Designing a minibinder against a MarR family regulator

The surface our binder covers is built from two helices, a short strand and the neighbouring loops, and it is rich in arginine and lysine. It belongs to a MarR family transcriptional regulator from Pseudomonadota, and the binder is a 67-residue helical minibinder. Every structure we discuss is a prediction, and every effect on binding is a computed judgement of the modelled interface, with nothing measured.

The target sequence is: MSLPLRSASPCIASAMRAASRRLTLLYDEVMAPSGLRLTQFGILAELERRASEPPTVSELAEILTMERSALGQSLRTLETDGLVALGRDQRDARRRPVRLTPAGRKAAARARPYWEKAHAQFSRFYGDAAALSELRSTLRDIAENRALADAFARRD

The starting binder is: MTKEEAKALREAGEAIEDVLDKATEELWKEIDEAGSATPEQRAEEQALADRGSAATYFVIAMEEAEQ

A model of the two together, with the target as the first chain:
Amino acid sequence: MSLPLRSASPCIASAMRAASRRLTLLYDEVMAPSGLRLTQFGILAELERRASEPPTVSELAEILTMERSALGQSLRTLETDGLVALGRDQRDARRRPVRLTPAGRKAAARARPYWEKAHAQFSRFYGDAAALSELRSTLRDIAENRALADAFARRD
Amino acid sequence: MTKEEAKALREAGEAIEDVLDKATEELWKEIDEAGSATPEQRAEEQALADRGSAATYFVIAMEEAEQ
């Protein structure tokens, strides 16, 4: 009996992590000419949708289901590149909105055709739009379902 | 459309982007100095973002026509 060069673990969390890492690498390869990685594009695209009400870092981490430290590192890089900016809110000093700068908006616009190309290549692999839509809905429910998180949080 | 016409339109679109970018930066300065945005300023911020996006897609289209 030989062991394959891939995990056969029954753990659903391990399978999802492996799938996420694989897709990220594949999308990053297609998106490389844009100068943005998938995670960076995702951050900029979400900020674009919220231009009139920019989220705080904490809110953005929740929206994207990212660890706060990982988002912070990505935002620092984007800020250094001039694609995002942190603002101020005098009513609440802790509320520092994350703004998409004009440069960030342009970068996201130029990256979007590459993201669309990567997305199309993935979609053609499955060939079934209904199955892909169902998969997306299931993954979103796992990521966003507060009842799931609440059930886990009841531990001491 | 000729390549020279496309180049001229791309440059015009870039000039529009520059105007909108400056307006956005000035609005942010006003908001930051005030400590919060009024509803009117939030509407203006959204309008500037929308017009900026339109200008950028126009520039991209003219770049493609230039090739």
């Amino acid at each position: 009996m030989s062991l394959p060069l891939r995990s056969a673990s029954p753990c659903i969390a391990s399978a999802m992590r492996a799938a996420s890492r694989r897709l990220t690498l594949l999308y990053d390869e297609v998106m490389a000419p844009s100068g943005l990685r998938l995670t960076q594009f995702g951050i900029l695209a979400e900020l674009e949708r919220r231009a009139s009400e920019p989220p705080t870092v904490s809110e953005l981490a929740e929206i994207l289901t990212m660890e706060r430290s990982a988002l912070g590192q990505s935002l620092r890089t984007l800020e250094t590149d001039g694609l995002v900016a942190l603002g101020r809110d005098q009513r609440d000093a802790r509320r520092r909105p994350v703004r998409l700068t004009p440069a960030g908006r342009k970068a996201a616009a130029r990256a979007r055709p590459y993201w669309e190309k990567a997305h199309a290549q993935f979609s053609r692999f499955y060939g079934d739009a209904a199955a892909l839509s169902e998969l997306r809905s299931t993954l979103r429910d796992i990521a966003e379902n507060r009842a799931l998180a609440d059930a886990f949080a009841r531990r001491d | 459309m000729t390549k020279e016409e496309a180049k001229a339109l791309r440059e015009a679109g870039e000039a529009i982007e520059d105007v909108l970018d400056k307006a956005t930066e000035e609005l942010w300065k006003e908001i930051d100095e005030a400590g919060s945005a009024t509803p009117e300023q939030r509407a203006e911020e959204q309008a500037l973002a929308d017009r900026g996006s339109a200008a950028t897609y126009f520039v991209i289209a003219m770049e493609e026509a230039e090739q």

In the starting model, the binder's first helix lays Asp21 against target Arg105 and Lys106, Trp28 over target Arg99, Thr101 and Pro102, and Asp32 beside target Arg99. Its second helix runs from target Ser52 to target Arg110. In each round, a script mutates the best design so far, which we call the template, and the variant is compared with it.

Round 1. E33T ranks about level with the template. Binder Glu33, on the first helix, only grazes target Gln90, and threonine finds no lasting partner. There seems to be little here to lose, and we keep the starting design.

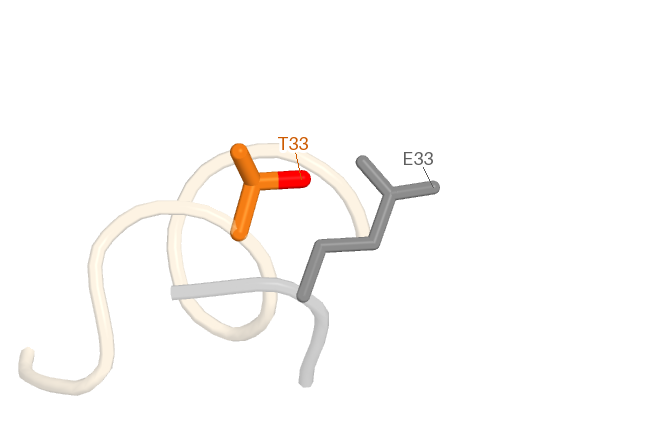
E33T, with no target residue near enough to draw; close-ups show the old side chain in gray, the new one in orange and target residues in blue. Only one of the repeated predictions is pictured each time, with dashes for its possible hydrogen bonds; the text goes by what most predictions agree on, which may be fewer bonds.

Round 2. W28L underperforms in silico. The broad ring of binder Trp28 lies across target Arg99, Thr101 and Pro102, and with leucine the complex can no longer be placed reliably. Leucine is also hydrophobic, so what we miss is probably the size and flat face of tryptophan, which suit both proline and arginine.

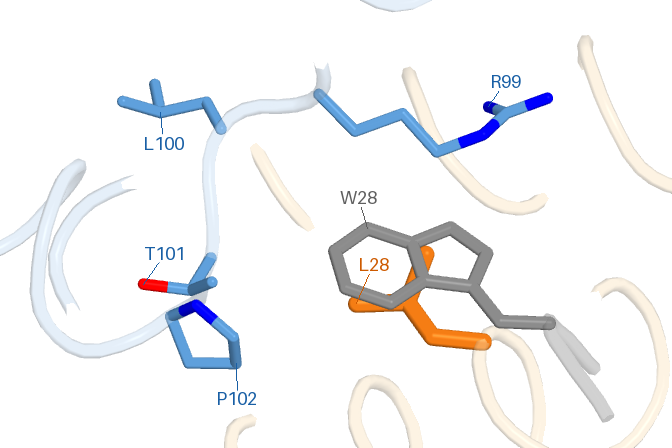
W28L beside target Arg99, Leu100, Thr101 and Pro102.

Round 3. E33D makes no real difference to the ranking. Aspartate keeps the charge on a shorter side chain and brushes target Gln90 just as glutamate does. Binder position 33 looks peripheral, and the template stays.

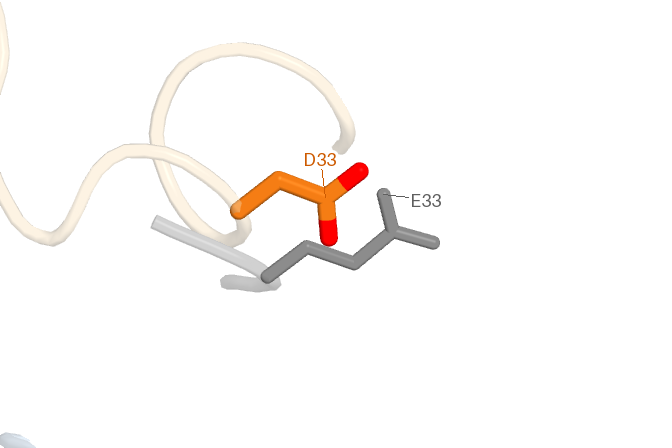
E33D, with no target residue within drawing distance.

Round 4. G35A comes out far behind in the prediction. Binder Gly35 sits in the loop between the helices, where its backbone hydrogen-bonds to that of target Gln90. With one added methyl group, the binder's placement becomes uncertain. Glycine can take backbone angles that strain other residues, and this turn may need them.

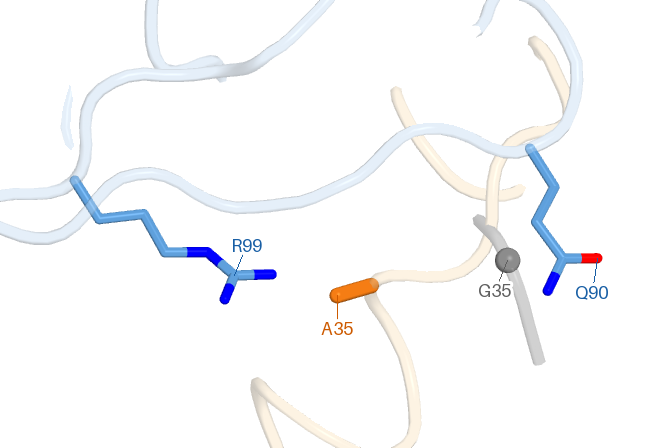
G35A, overlaid on the earlier design's pose, with target Gln90 and Arg99.

Round 5. D21W ranks lower. Binder Asp21 rests on target Pro102 and forms salt bridges with target Arg105 and Lys106. Tryptophan lies against Thr101 and Pro102 but cannot pair with those charges, and the binder shifts. Its Glu17 picks up a salt bridge to Lys106, while its Thr24 leaves Pro102. Bulk appears to be a poor trade for a well-placed acid.

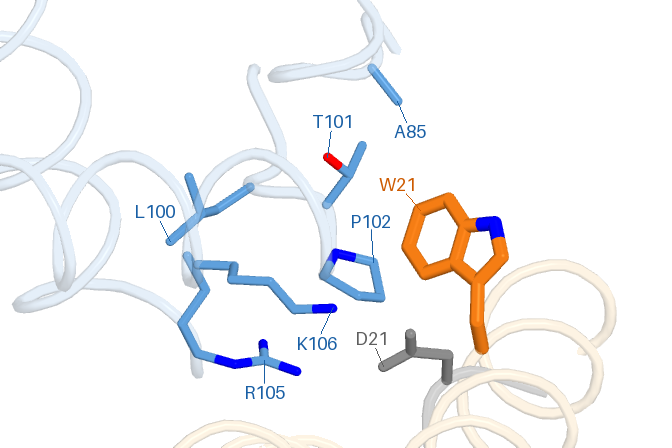
D21W among target Ala85, Leu100, Thr101, Pro102, Arg105 and Lys106.

Round 6. E17L + E33R underperforms by a wide margin in silico. In the template, binder Glu17 leans on target Lys106 and binder Glu33 skims target Gln90; the variant has no dependable pose. Removing two acids and adding an arginine plausibly sits badly with so basic a surface, but we cannot divide the blame between the mutations.

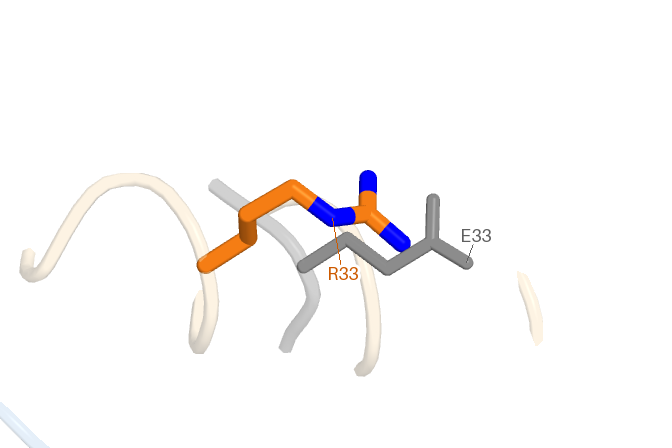
E33R, with no target residue close enough to appear.

Round 7. W28Q + G35N ranks far lower. The binder gives up both the ring covering target Arg99, Thr101 and Pro102 and the glycine next to target Gln90, and no trustworthy arrangement emerges. Each position has already suffered from a single substitution, so either mutation could be responsible.

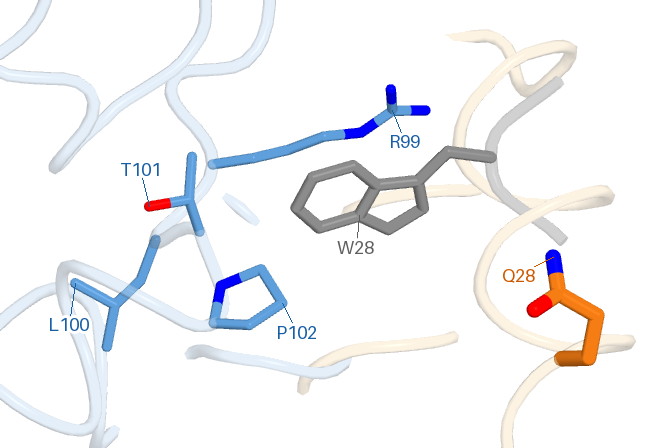
W28Q, superimposed on the earlier design's pose, with target Arg99, Leu100, Thr101 and Pro102.

Round 8. G52A outperforms the template in silico. Binder Gly52, in the second helix, hydrogen-bonds through its backbone to target Arg105. Alanine packs against that arginine instead, while binder Thr24 loses touch with target Pro102. The added packing may help, as may alanine's preference for helices. This variant becomes the template.

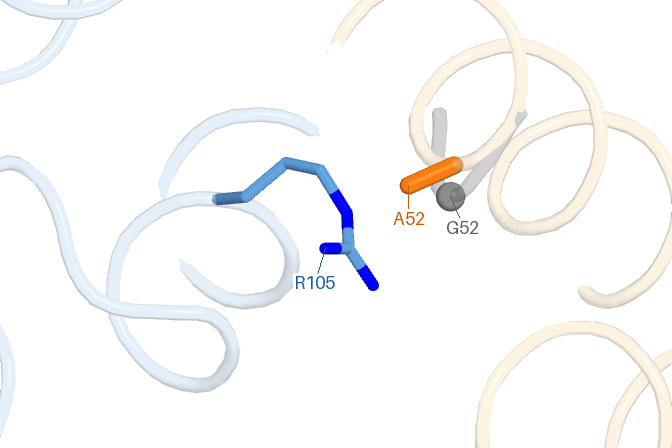
G52A next to target Arg105.

Round 9. E45Q + A52G comes out ahead in the prediction. Binder position 52 returns to glycine and regains its backbone bond to target Arg105. Binder Gln45, like the glutamate before it, only skirts target Ala51, Ser52 and Pro54. Elsewhere, binder Trp28 reaches target Leu100, binder Arg42 settles on target Ser52, and binder Gln46 trades a hydrogen bond to Ser52 for one to the backbone of target Glu48.

We carry this design forward, and it differs from the start only by E45Q, so that mutation is useful without the alanine. Its own contacts do not explain why, though shedding a charge near target Glu48 and Glu53 might ease repulsion.

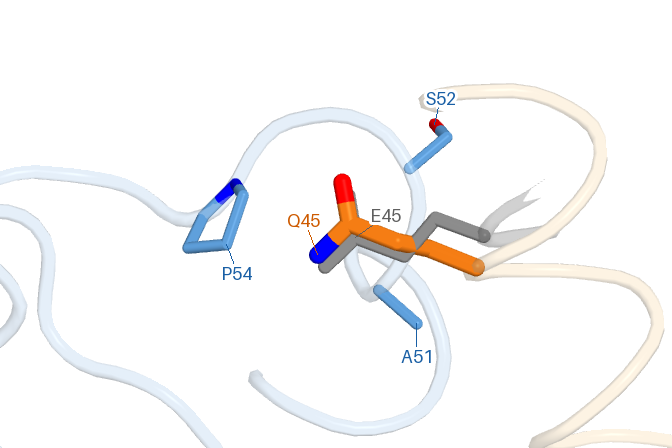
E45Q with target Ala51, Ser52 and Pro54.

Round 10. D21N + Q46R ranks lower than the new template. At binder position 21, asparagine stays on target Pro102 and hydrogen-bonds to target Arg105, but the salt bridges are gone. Binder Gln46 nestles against target Ala51 and Ser52, bonding to their backbone and that of Glu48, whereas arginine bonds to the backbone of target Arg49 instead. Both losses could matter, and we keep neither mutation.

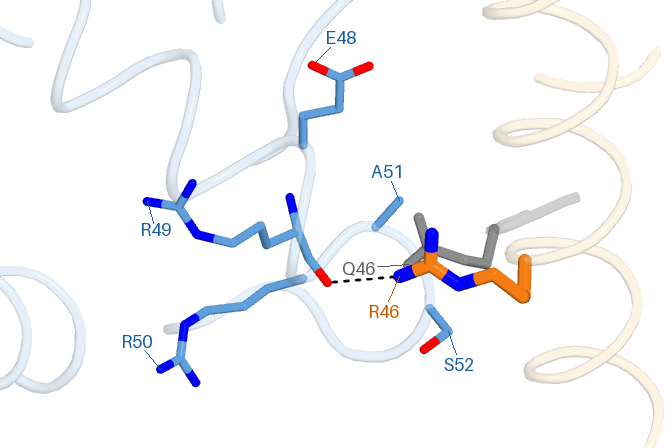
Q46R alongside target Glu48, Arg49, Arg50, Ala51 and Ser52.

Round 11. R51M leaves the ranking essentially unchanged. Neither arginine nor methionine at this second-helix position holds a contact with the target. Binder Trp28 gains contact with target Pro102, while binder Gln46 lets go of target Glu48 and Ala51, so some of the glutamine's bonds can apparently lapse at little cost. The template stands.

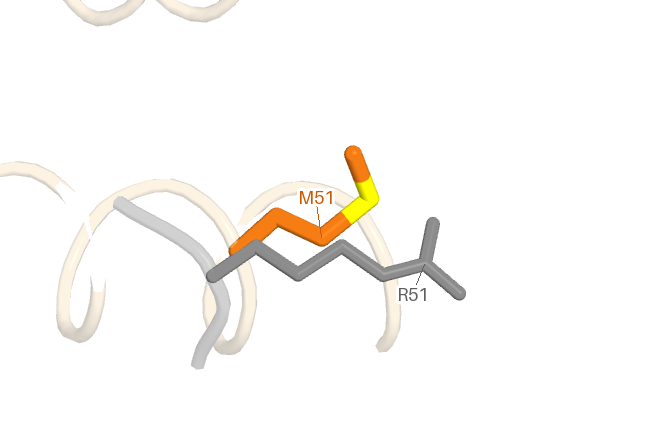
R51M, with no target residue in range to be drawn.

Round 12. S53N ties with the template in silico, or nearly so. Binder Ser53 hydrogen-bonds to target Glu48. Asparagine keeps that bond and also bonds to and rests against target Arg105, but binder Gln46 loses its bonds to the target's Glu48 and Ala51 backbone, and binder Glu17 slips off target Lys106. Gains and losses may cancel, and serine stays.

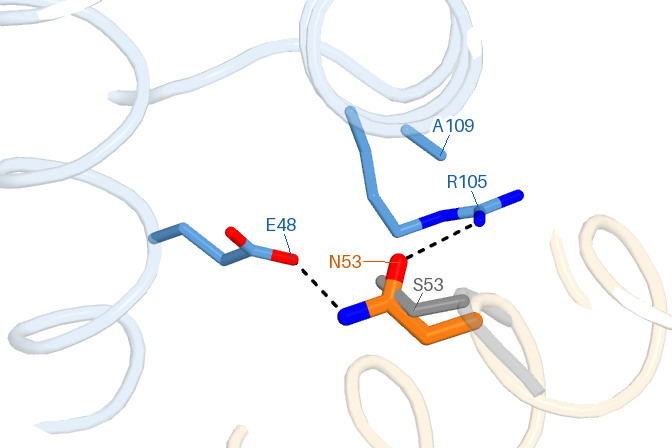
S53N with target Glu48, Arg105 and Ala109.

Round 13. D18E comes out about even in the prediction. Binder Asp18, on the first helix, has no stable partner on the target, and the longer glutamate finds none either. Being acidic near a basic patch does not guarantee a salt bridge, and we keep the template.

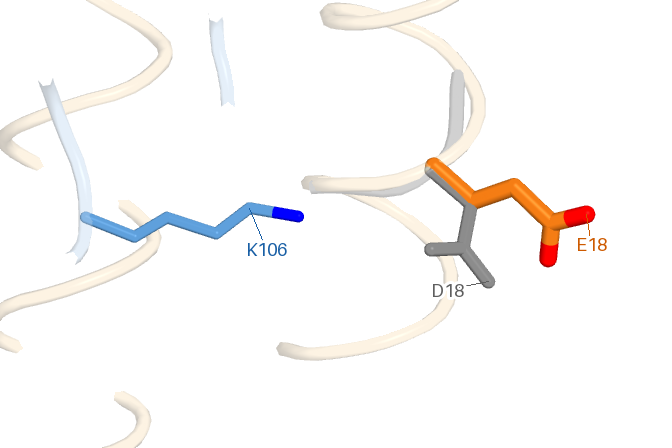
D18E in the vicinity of target Lys106.

Round 14. D21V + G35A ranks far lower. Binder Val21 still touches target Pro102 but has no charge to offer Arg105 and Lys106. Binder Gly35 only brushes target Asp89 in this template, and alanine makes no lasting contact. G35A was very costly alone, so we cannot assign this drop to valine. With so little contact at stake, any harm from alanine more likely involves the shape of the loop.

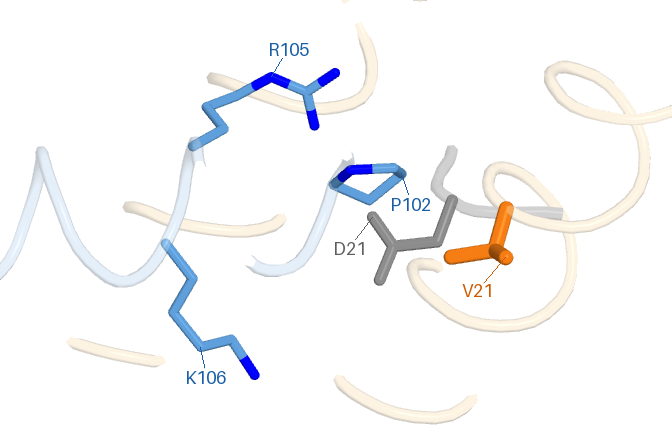
D21V facing target Pro102, Arg105 and Lys106.

Round 15. R42K ranks about the same. Binder Arg42, early in the second helix, lies against target Ser52 and Glu53. Lysine keeps the Ser52 contact and forms a salt bridge with Glu53. Either long, basic side chain seems to serve, perhaps because an exposed ion pair adds little in water. Arginine remains.

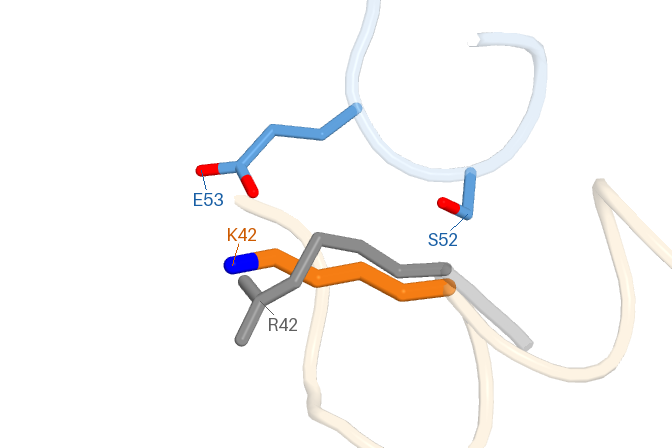
R42K beside target Ser52 and Glu53.

Round 16. Q46V falls far behind in the prediction. The amide of binder Gln46 hydrogen-bonds to the backbone of target Glu48, Ala51 and Ser52, where a helix runs into a loop. Valine is short, has no polar group and scarcely reaches Ser52. This single mutation suggests that the site needs both reach and hydrogen bonding, although valine's poor fit in helices may contribute.

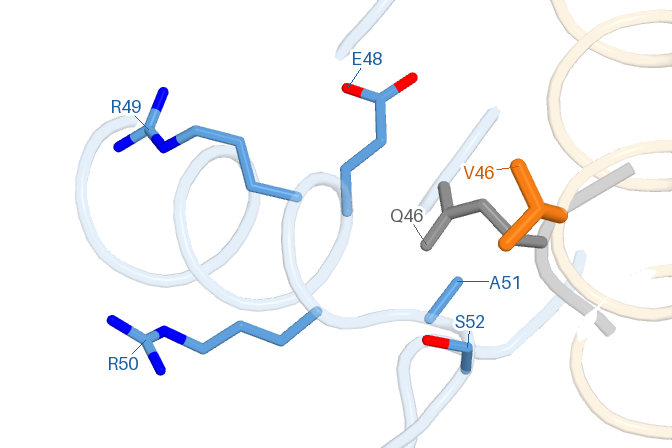
Q46V with target Glu48, Arg49, Arg50, Ala51 and Ser52.

Round 17. D32E underperforms in silico. Binder Asp32, near the end of the first helix, forms a salt bridge with target Arg99. Glutamate loses it and makes a backbone hydrogen bond to target Gln90. Binder Glu25 takes over Arg99, and binder Trp28 moves from target Leu100 and Thr101 toward Pro54. Since the charge is unchanged, side-chain length seems to be what matters.

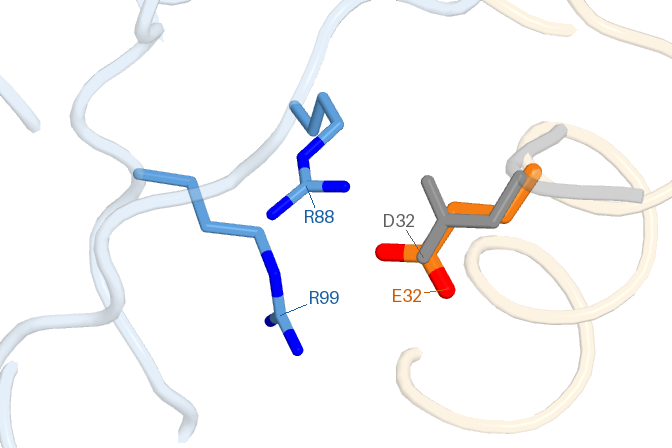
D32E near target Arg88 and Arg99.

Round 18. D18L neither gains nor loses appreciably in the prediction. Leucine, like aspartate and glutamate, makes no persistent contact from binder position 18. The position tolerates losing its charge, and again the template stays.

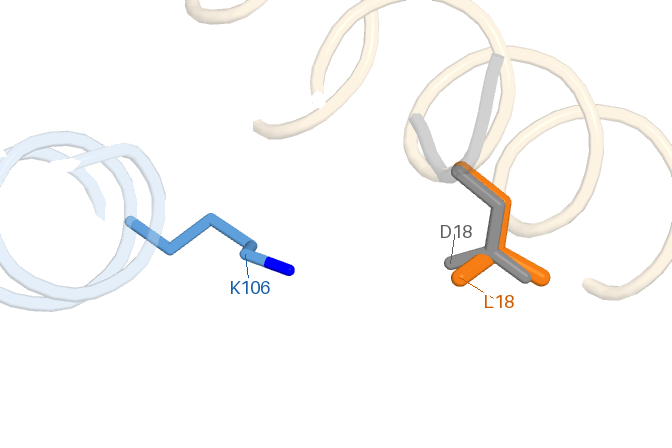
D18L with target Lys106 nearby.

Round 19. A49T outperforms the template in silico. Binder Ala49, in the second helix, falls just short of target Ala51 and Arg105. Threonine packs against both, and against target Glu48, so it probably fills a small gap. Binder Glu25 also meets target Pro102, binder Tyr57 settles on target Arg112, and binder Trp28 exchanges target Leu100 and Thr101 for Pro54. We keep the mutation.

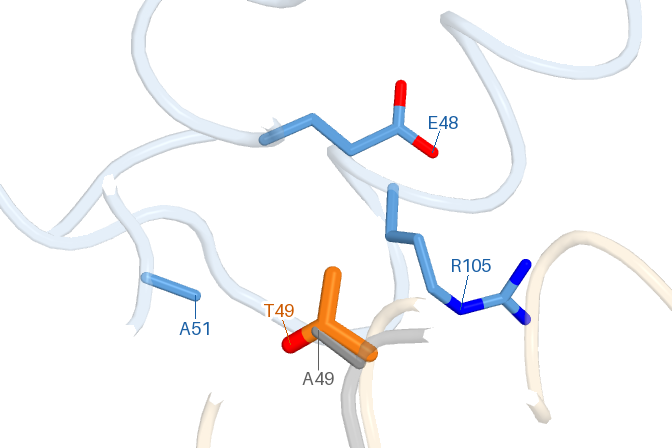
A49T among target Glu48, Ala51 and Arg105.

The best design overall is therefore the starting binder with E45Q + A49T. It ranks far higher than the start in silico, and its interface is predicted with confidence.

Its sequence is: MTKEEAKALREAGEAIEDVLDKATEELWKEIDEAGSATPEQRAEQQALTDRGSAATYFVIAMEEAEQ

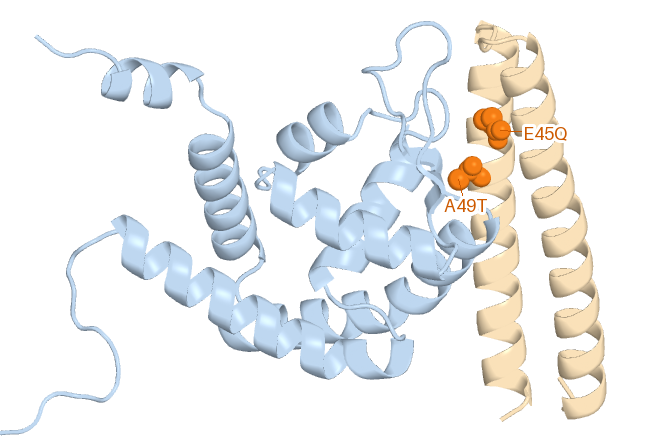
The whole final complex, with the target in pale blue, the binder in pale orange and the side chains that differ from the start as orange spheres.

So what does this target want from a binder? On the binder's first helix, the predictions favor short acids flanking a large aromatic ring: Asp21 for target Arg105 and Lys106, Trp28 against target Arg99 and Pro54, and Asp32 for Arg99. In the loop that follows, they favor glycine at position 35.

On the binder's second helix, they favor neutral glutamine at 45, Gln46 to hydrogen-bond with the target backbone at Glu48, Ala51 and Ser52, and threonine at 49 to fit between target Glu48, Ala51 and Arg105. Binder position 42 accepts arginine or lysine, 52 glycine or alanine, and 53 serine or asparagine. Binder Thr56, Tyr57, Ile60 and Glu63 extend the modelled interface along the target helix from Arg105 to Arg112, though we have not tested them by mutation.

In the binder, the predictions argue against shrinking Trp28, replacing Gly35, trading Asp21 for bulk, lengthening Asp32 or putting a short hydrophobic residue at 46. They also warn against making positions 17 and 33 more positive together. The single mutations at binder positions 18, 33 and 51, which make little or no contact, leave predicted binding about where it was.